User: Which surface of reductive dehalogenase subunit A, from Alphaproteobacteria, does this nanobody cover?

Target: MGGVKAAKMEHEENLAMASSYLVGIGILESCEAHGTIYGGAAWDLEADFYKQVMNDRNRGANGPVPWAADMKAREFTDLLKEAYESHPGEACFACEKNMAD

Starting binder: EVQLLESGGGEVQPGGSLRLSCAASGFTFSERLMSWYRQAPGKQREWVSTINQFGFINYAESVKGRFTISRDNAKNTLYLQMSSLRAEDTAVYYCATSTRKAMVKDESYYDYWGQGTLVTVKP

This is the structural model for those sequences.
Amino acid sequence: MGGVKAAKMEHEENLAMASSYLVGIGILESCEAHGTIYGGAAWDLEADFYKQVMNDRNRGANGPVPWAADMKAREFTDLLKEAYESHPGEACFACEKNMAD
Amino acid sequence: EVQLLESGGGEVQPGGSLRLSCAASGFTFSERLMSWYRQAPGKQREWVSTINQFGFINYAESVKGRFTISRDNAKNTLYLQMSSLRAEDTAVYYCATSTRKAMVKDESYYDYWGQGTLVTVKP
Repeated sequence: MGGVKAAKMEHEENLAMASSYLVGIGILESCEAHGTIYGGAAWDLEADFYKQVMNDRNRGANGPVPWAADMKAREFTDLLKEAYESHPGEACFACEKNMAD
Repeated sequence: EVQLLESGGGEVQPGGSLRLSCAASGFTFSERLMSWYRQAPGKQREWVSTINQFGFINYAESVKGRFTISRDNAKNTLYLQMSSLRAEDTAVYYCATSTRKAMVKDESYYDYWGQGTLVTVKP
């Protein structure tokens, strides 16, 4: 019970940090009014993307992703792909509802 | 007022090279993603490449390894270095920008466009 909960929380925390990173480098978008993250799942991530994010990770504890400094390369890139695919859509859902009203 | 002006087009032999420029004004260039599109005669406009404000880059598969996008934020200028040119690269090339903050390639997200510069690759 405790070990399964701790592993699930760590993964959820990793996904949140990955999503925040992708917003910060302009791969995902965040709504300023509602905090909704979107713009993902729009295309297949490519070798150029993975090369660039691996460069960031390889800067280590002083780079833009210190939380990933000790992750294996496949673990980090799989995490980013999962985060990217988890935020589909072309706009903030809450903003679209308000415009429709 | 957002303005985009392409230059550097011309006629070139197959295998040749050209460098396109796009001069931008009327917005904070360093904070916007920028894209190149092209339109061959009788065809729909197609995406070529995007560079965002953080330097992340995507290319269309048809131009990978041959085209290089870059930007110079101090000069408010976007570039496309084209090499190993082929007849299929013949098109009017447009630069464009979007108010979206995520990288996008569907032209419906691009609100501002240049007038285009013609690139002709001889048969």

Reply: It covers a hydrophobic patch formed by the target's Ile25, Ile27, Trp43 and Phe49, along with the acidic Glu29, Glu46 and Glu90, mostly using CDR2 and CDR3. Numbering is sequential along each chain and follows no antibody scheme. All structures and outcomes here are computed predictions, plausible but unmeasured.

User: After R100Q, how well does this binder bind?

Reply: Less well, by prediction, so the start remains the running best. Arg100 in CDR3 forms a salt bridge with target Glu29 and hydrogen-bonds to the backbone of target Glu90. The glutamine design has no reliable pose, but losing a positive charge beside these acids is a plausible cause.

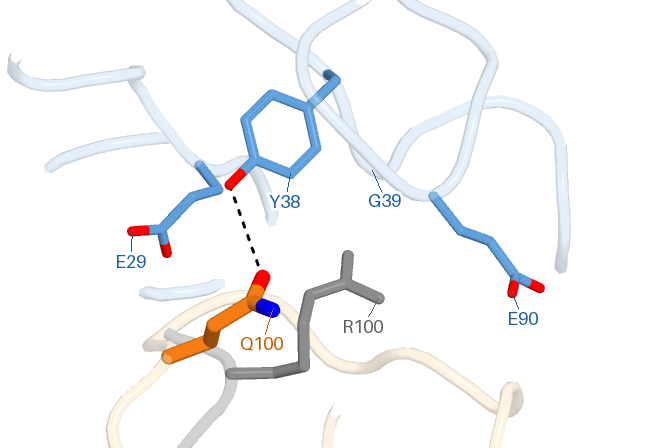
R100Q, with the old side chain gray, the new one orange, and target Glu29, Tyr38, Gly39 and Glu90 blue. In every panel, a dashed line is a polar contact in that particular model; some don't hold up in repeat predictions, and the text doesn't count them.

User: Is R100Y+K105V better, worse, or the same as the running best?

Reply: Far worse in predicted binding. It removes both the arginine that pairs with target Glu29 and CDR3's Lys105, which rests against target Trp43. No dependable pose emerges, and the two swaps' shares of the loss cannot be separated.

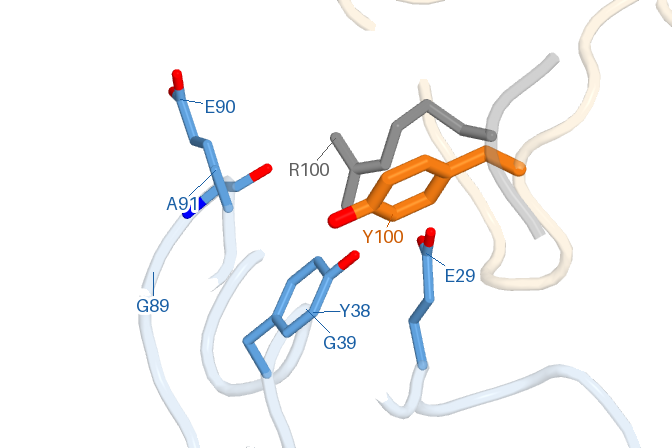
R100Y laid onto the earlier pose, near target Glu29, Tyr38 and Glu90.

User: Does binding go down after F54V+N58D?

Reply: No, it is predicted to go up, and this becomes the running best. In CDR2, Phe54 lies against target Gly24, Ile25 and Gly26, whereas the smaller Val54 touches only Ile25. Asp58 keeps the asparagine's contact with target Trp43 but brings a negative charge near target Asp48.

Elsewhere, binder Thr50 gains contact with target Trp43, binder Val104 meets target Ala42, and binder Arg100 adds a salt bridge to target Glu90. Binder Phe56 loses target Val53, and binder Lys101 loses its bridge to target Glu32. The gain may come from this resettling, and neither swap can be credited alone.

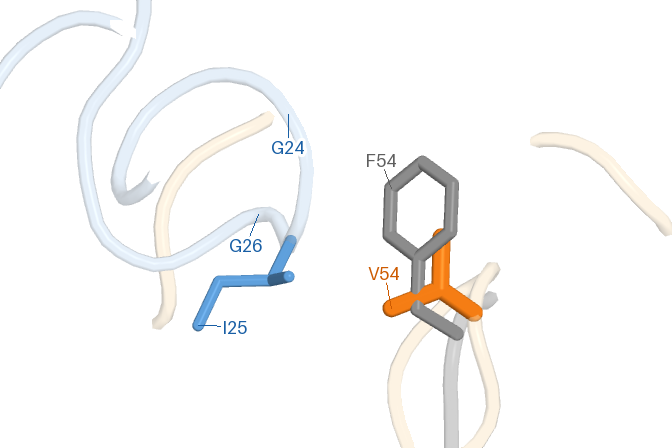
F54V beside target Gly24, Ile25 and Gly26.

User: Verdict on N52Y?

Reply: Strongly detrimental, as modelled. Asn52 in CDR2 hydrogen-bonds to the backbone of target Ile25. The tyrosine design cannot be placed with confidence; its ring may be too bulky for a spot where a short amide reaches the main chain.

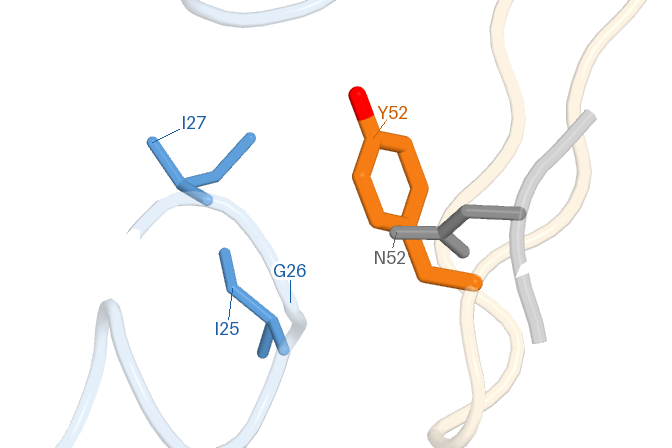
N52Y beside target Ile25, Gly26 and Ile27.

User: Is F56Y+T99K an improvement or a regression?

Reply: A large predicted regression. Phe56 in CDR2 nestles among target Ile25, Ile27, Phe49 and Gln52, while Thr99 in CDR3 makes no lasting contact. That casts suspicion on the added hydroxyl, but with paired swaps and an uncertain pose, this design cannot settle it.

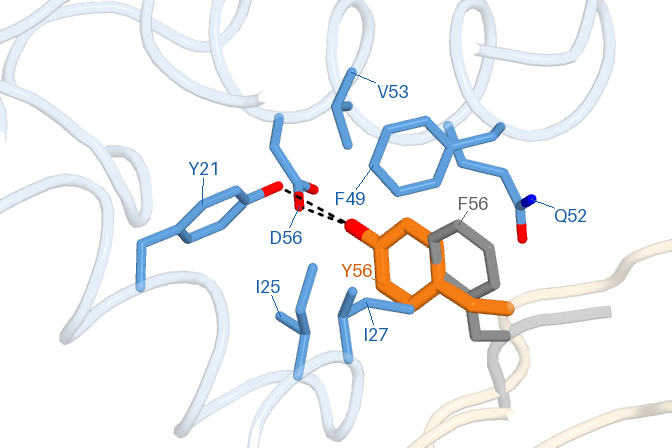
F56Y among target Ile25, Ile27, Phe49 and Gln52.

User: Is F56Q+A102H a stronger or weaker binder than the running best?

Reply: Much weaker, by prediction. Glutamine replaces the ring on the hydrophobic patch with a polar amide. Histidine enlarges CDR3's Ala102, which touches target Leu28 and Glu29 and hydrogen-bonds to Glu29 through its backbone. Lost packing or crowding could be responsible, but there is no trustworthy pose to decide.

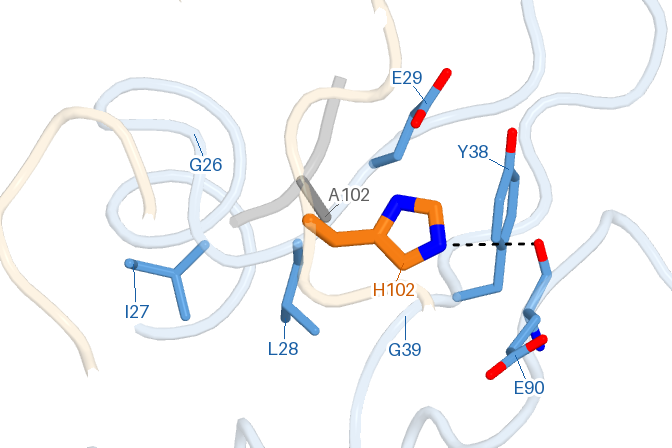
A102H near target Leu28, Glu29, Tyr38 and Gly39.

User: How well does it bind after F56G+V104P?

Reply: It is expected to bind far less well. Glycine removes binder Phe56's side chain altogether, while proline constrains the CDR3 backbone where Val104 meets target Ala42. Either could hurt, and the new contacts are unresolved.

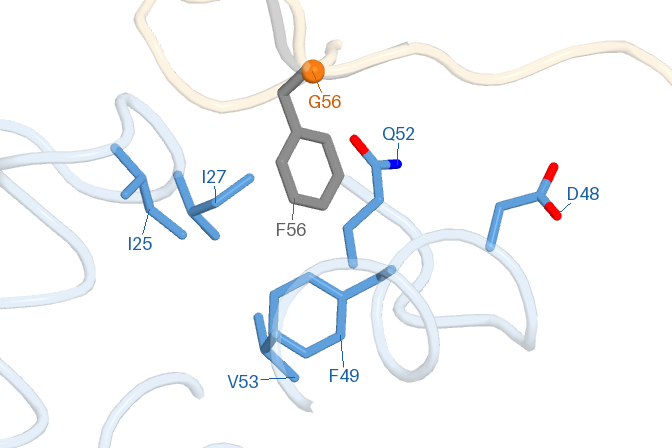
F56G laid onto the earlier pose, among target Ile25, Ile27, Phe49 and Gln52.

User: Is Q53S better, worse, or the same?

Reply: Far worse in the prediction. Gln53 in CDR2 only grazes target Gly26, and the serine design has no reliable placement. The contacts do not explain so large a loss.

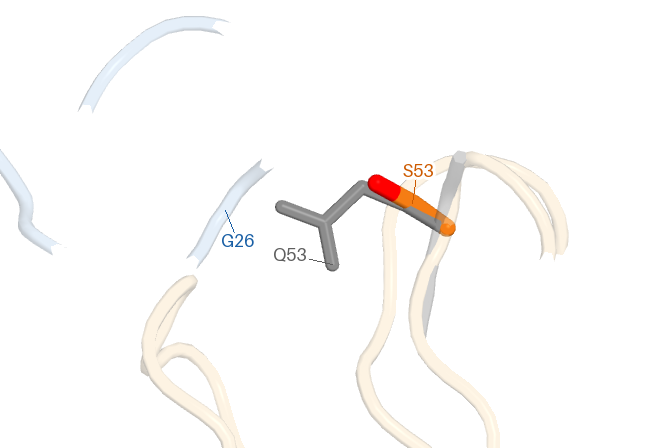
Q53S laid onto the earlier pose, beside target Gly26.

User: Does binding drop with F56Y alone?

Reply: Yes, predicted binding drops sharply. The only change is a hydroxyl on the ring that lies against target Ile25, Ile27, Phe49 and Gln52, yet the pose becomes uncertain. This swap is therefore harmful without T99K, perhaps because the largely nonpolar site accommodates a polar tip poorly.

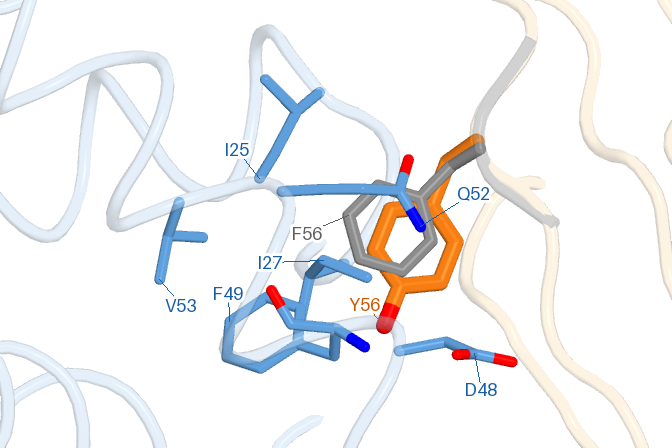
F56Y with target Ile25, Ile27, Asp48, Phe49 and Gln52.

User: Verdict on R100K?

Reply: Highly detrimental, as computed. In the running best, Arg100 lies against target Glu29 and bridges both it and Glu90. Lysine keeps the charge but yields no convincing pose, which suggests that arginine's reach and broad, hydrogen-bonding guanidinium group matter too.

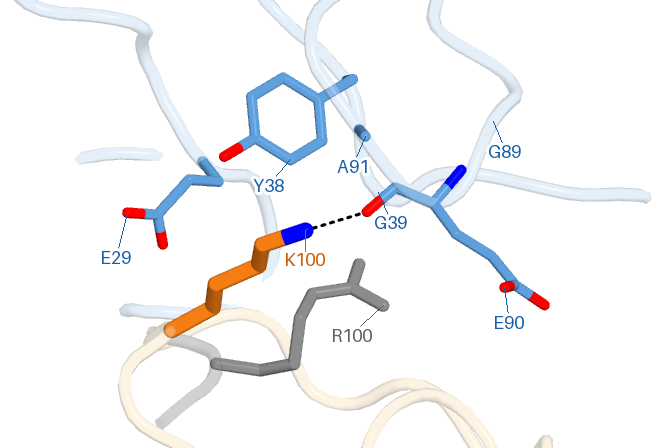
R100K near target Glu29, Tyr38 and Glu90.

User: Is F56H an improvement or a regression?

Reply: A steep regression in modelled binding. Histidine keeps a flat ring but is smaller and more polar than phenylalanine. Its placement is uncertain; the likely lesson is that target Ile25, Ile27 and Phe49 need a hydrophobic partner, and aromaticity is not enough.

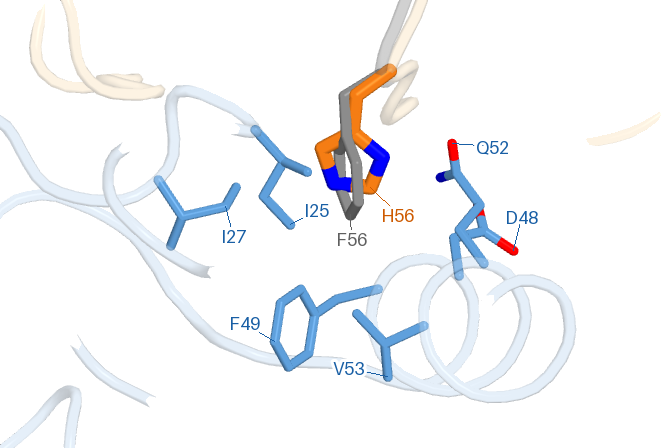
F56H laid onto the earlier pose, among target Ile25, Ile27 and Phe49.

User: Is T50N+V104I stronger or weaker?

Reply: Much weaker, by prediction. Thr50 in CDR2 touches target Trp43, and binder Val104 touches target Ala42. Asparagine is more polar and isoleucine a little larger, so either might disturb the fit, but no dependable pose shows which.

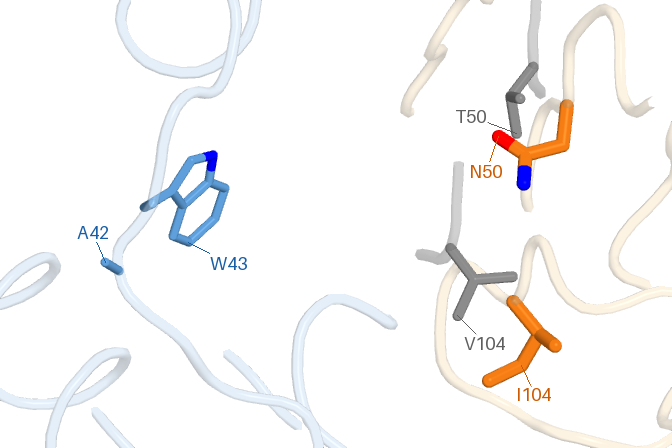
T50N+V104I beside target Ala42 and Trp43.

User: After F56K+R100W, how well does it bind?

Reply: Far less well, the prediction says. Lysine puts a charge where phenylalanine meets the hydrophobic patch, and tryptophan cannot form arginine's salt bridges to target Glu29 and Glu90. Both look mismatched, though the complex is too uncertain to apportion blame.

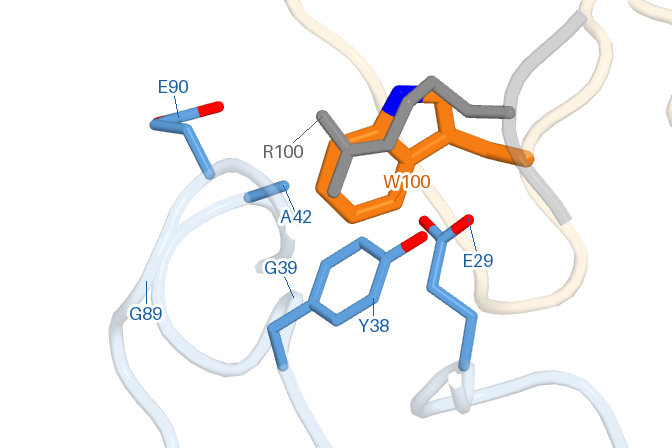
R100W laid onto the earlier pose, near target Glu29, Tyr38 and Glu90.

User: Is D58I better, worse, or the same?

Reply: Better in predicted binding, so it becomes the running best, with Val54 retained. Binder Asp58 touches target Trp43 but sits near the like-charged target Asp48. Ile58 rests against both, probably relieving repulsion while adding packing.

Binder Tyr59 gains a backbone hydrogen bond to target Asp48, and framework Lys64 gains a salt bridge to target Glu46. In exchange, binder Trp47 and Thr50 leave target Trp43, and binder Arg100 now touches target Glu90 without a salt bridge.

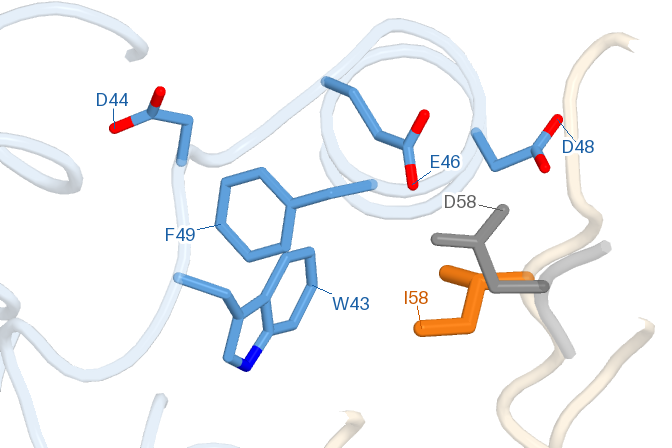
D58I near target Trp43, Glu46 and Asp48.

User: Does binding go down after A102V?

Reply: Yes, predicted binding falls a long way. Binder Val102 still touches target Leu28 and Glu29 and also reaches Gly39, but alanine's backbone hydrogen bond to Glu29 disappears. The branched side chain may hold the loop away. A new hydrogen bond from binder Arg100 to the backbone of target Glu90 does not compensate.

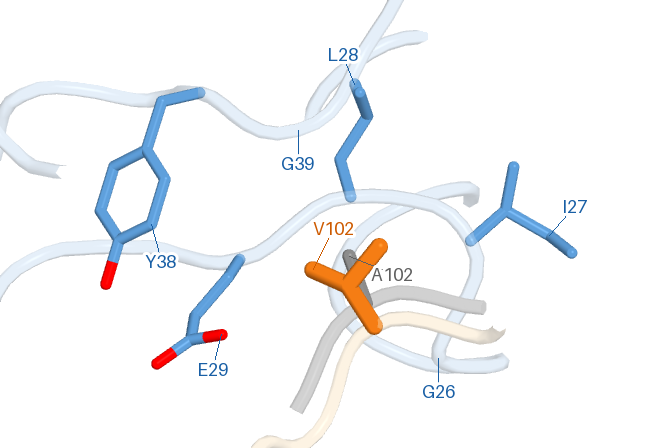
A102V beside target Leu28, Glu29 and Gly39.

User: Verdict on A102T+K105N?

Reply: Very detrimental, as modelled. Binder Thr102 touches target Leu28 and Glu29 and hydrogen-bonds to Glu29, but alanine's backbone bond is again missing. Binder Lys105 lies on target Trp43 and bridges to Glu46, whereas Asn105 merely brushes Trp43. Binder Met103 also loses its backbone bond to that tryptophan. Both swaps may contribute.

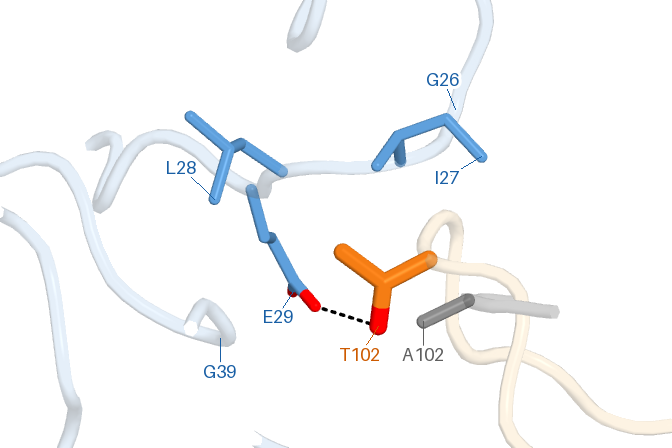
A102T beside target Leu28, Glu29 and Gly39.

User: With binder Ile58 in place, is F56Y an improvement or a regression?

Reply: A large predicted regression. Tyrosine hydrogen-bonds to target Tyr21 and Asp56 and touches target Ile25, Gln52 and Val53, but gives up phenylalanine's contacts with target Ile27 and Phe49. Binder Ile58 also loses target Asp48, and binder Lys64 its bridge to target Glu46. The hydroxyl seems to find partners at the expense of the ring's hydrophobic seat.

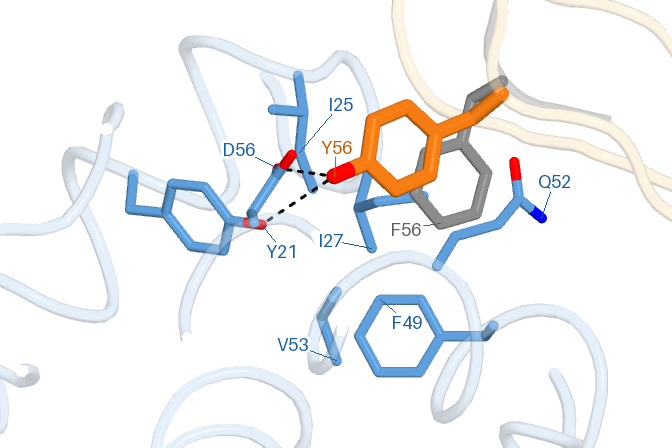
F56Y among target Tyr21, Ile25, Ile27, Phe49 and Asp56.

User: Is R100K+Y109T stronger or weaker than the running best?

Reply: Far weaker, by prediction. Binder Arg100 bridges to target Glu29 and touches Glu90, while CDR3's Tyr109 both lies against and hydrogen-bonds to that same Glu90. Neither replacement holds a steady contact. The binder shifts, and its Ile57, Tyr59 and Lys64 lose their bonds to target Gln52, Asp48 and Glu46, respectively. The swapped pair may help anchor the whole pose.

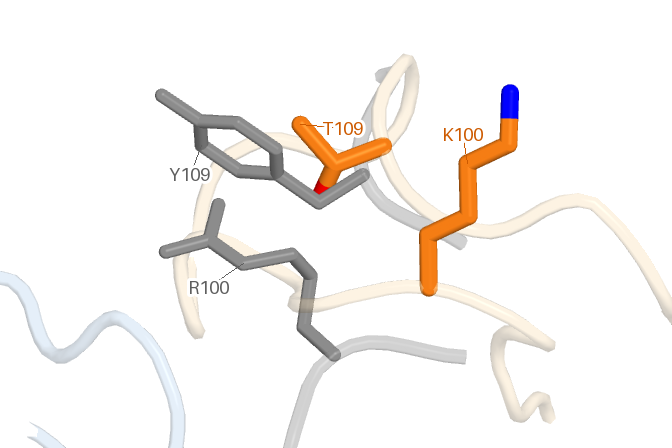
R100K+Y109T, with the old binder laid onto the new pose and no target residue close enough to draw.

User: Which design is best overall?

Reply: The one carrying F54V+N58I relative to the start, reached through F54V+N58D and then D58I. It is predicted to bind far better than the start, with moderate confidence in the interface.

Its sequence: EVQLLESGGGEVQPGGSLRLSCAASGFTFSERLMSWYRQAPGKQREWVSTINQVGFIIYAESVKGRFTISRDNAKNTLYLQMSSLRAEDTAVYYCATSTRKAMVKDESYYDYWGQGTLVTVKP

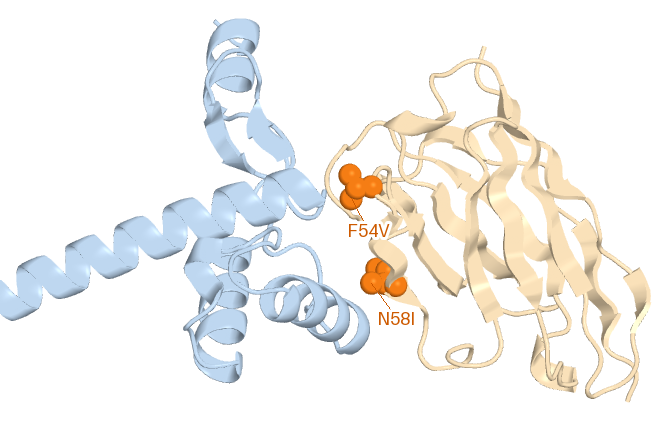
The whole final complex, with the target pale blue, the binder pale orange and side chains that differ from the start as orange spheres.

User: What does this target want from a binder?

Reply: In CDR2, the predictions favor phenylalanine at 56 against target Ile25, Ile27 and Phe49, and a short amide at 52 reaching the target backbone. At 58 they prefer isoleucine to aspartate beside target Trp43 and Asp48. Binder Val54 fits, though its own contribution is never isolated, and binder Gln53 is worth keeping despite its light contact.

In CDR3, they favor arginine at 100 for target Glu29 and a small alanine at 102, within a stretch from Lys101 to Met103 that hydrogen-bonds through its backbone. Binder Lys105 serves target Trp43 and Glu46, and binder Tyr109 serves target Glu90, though both are changed only in paired swaps.

They disfavor polar groups at binder position 56, extra bulk at 52 or 102, and replacing Arg100, even with lysine. New contacts appear to be a poor trade when they cost the ring its hydrophobic seat or Ala102 its backbone hydrogen bond.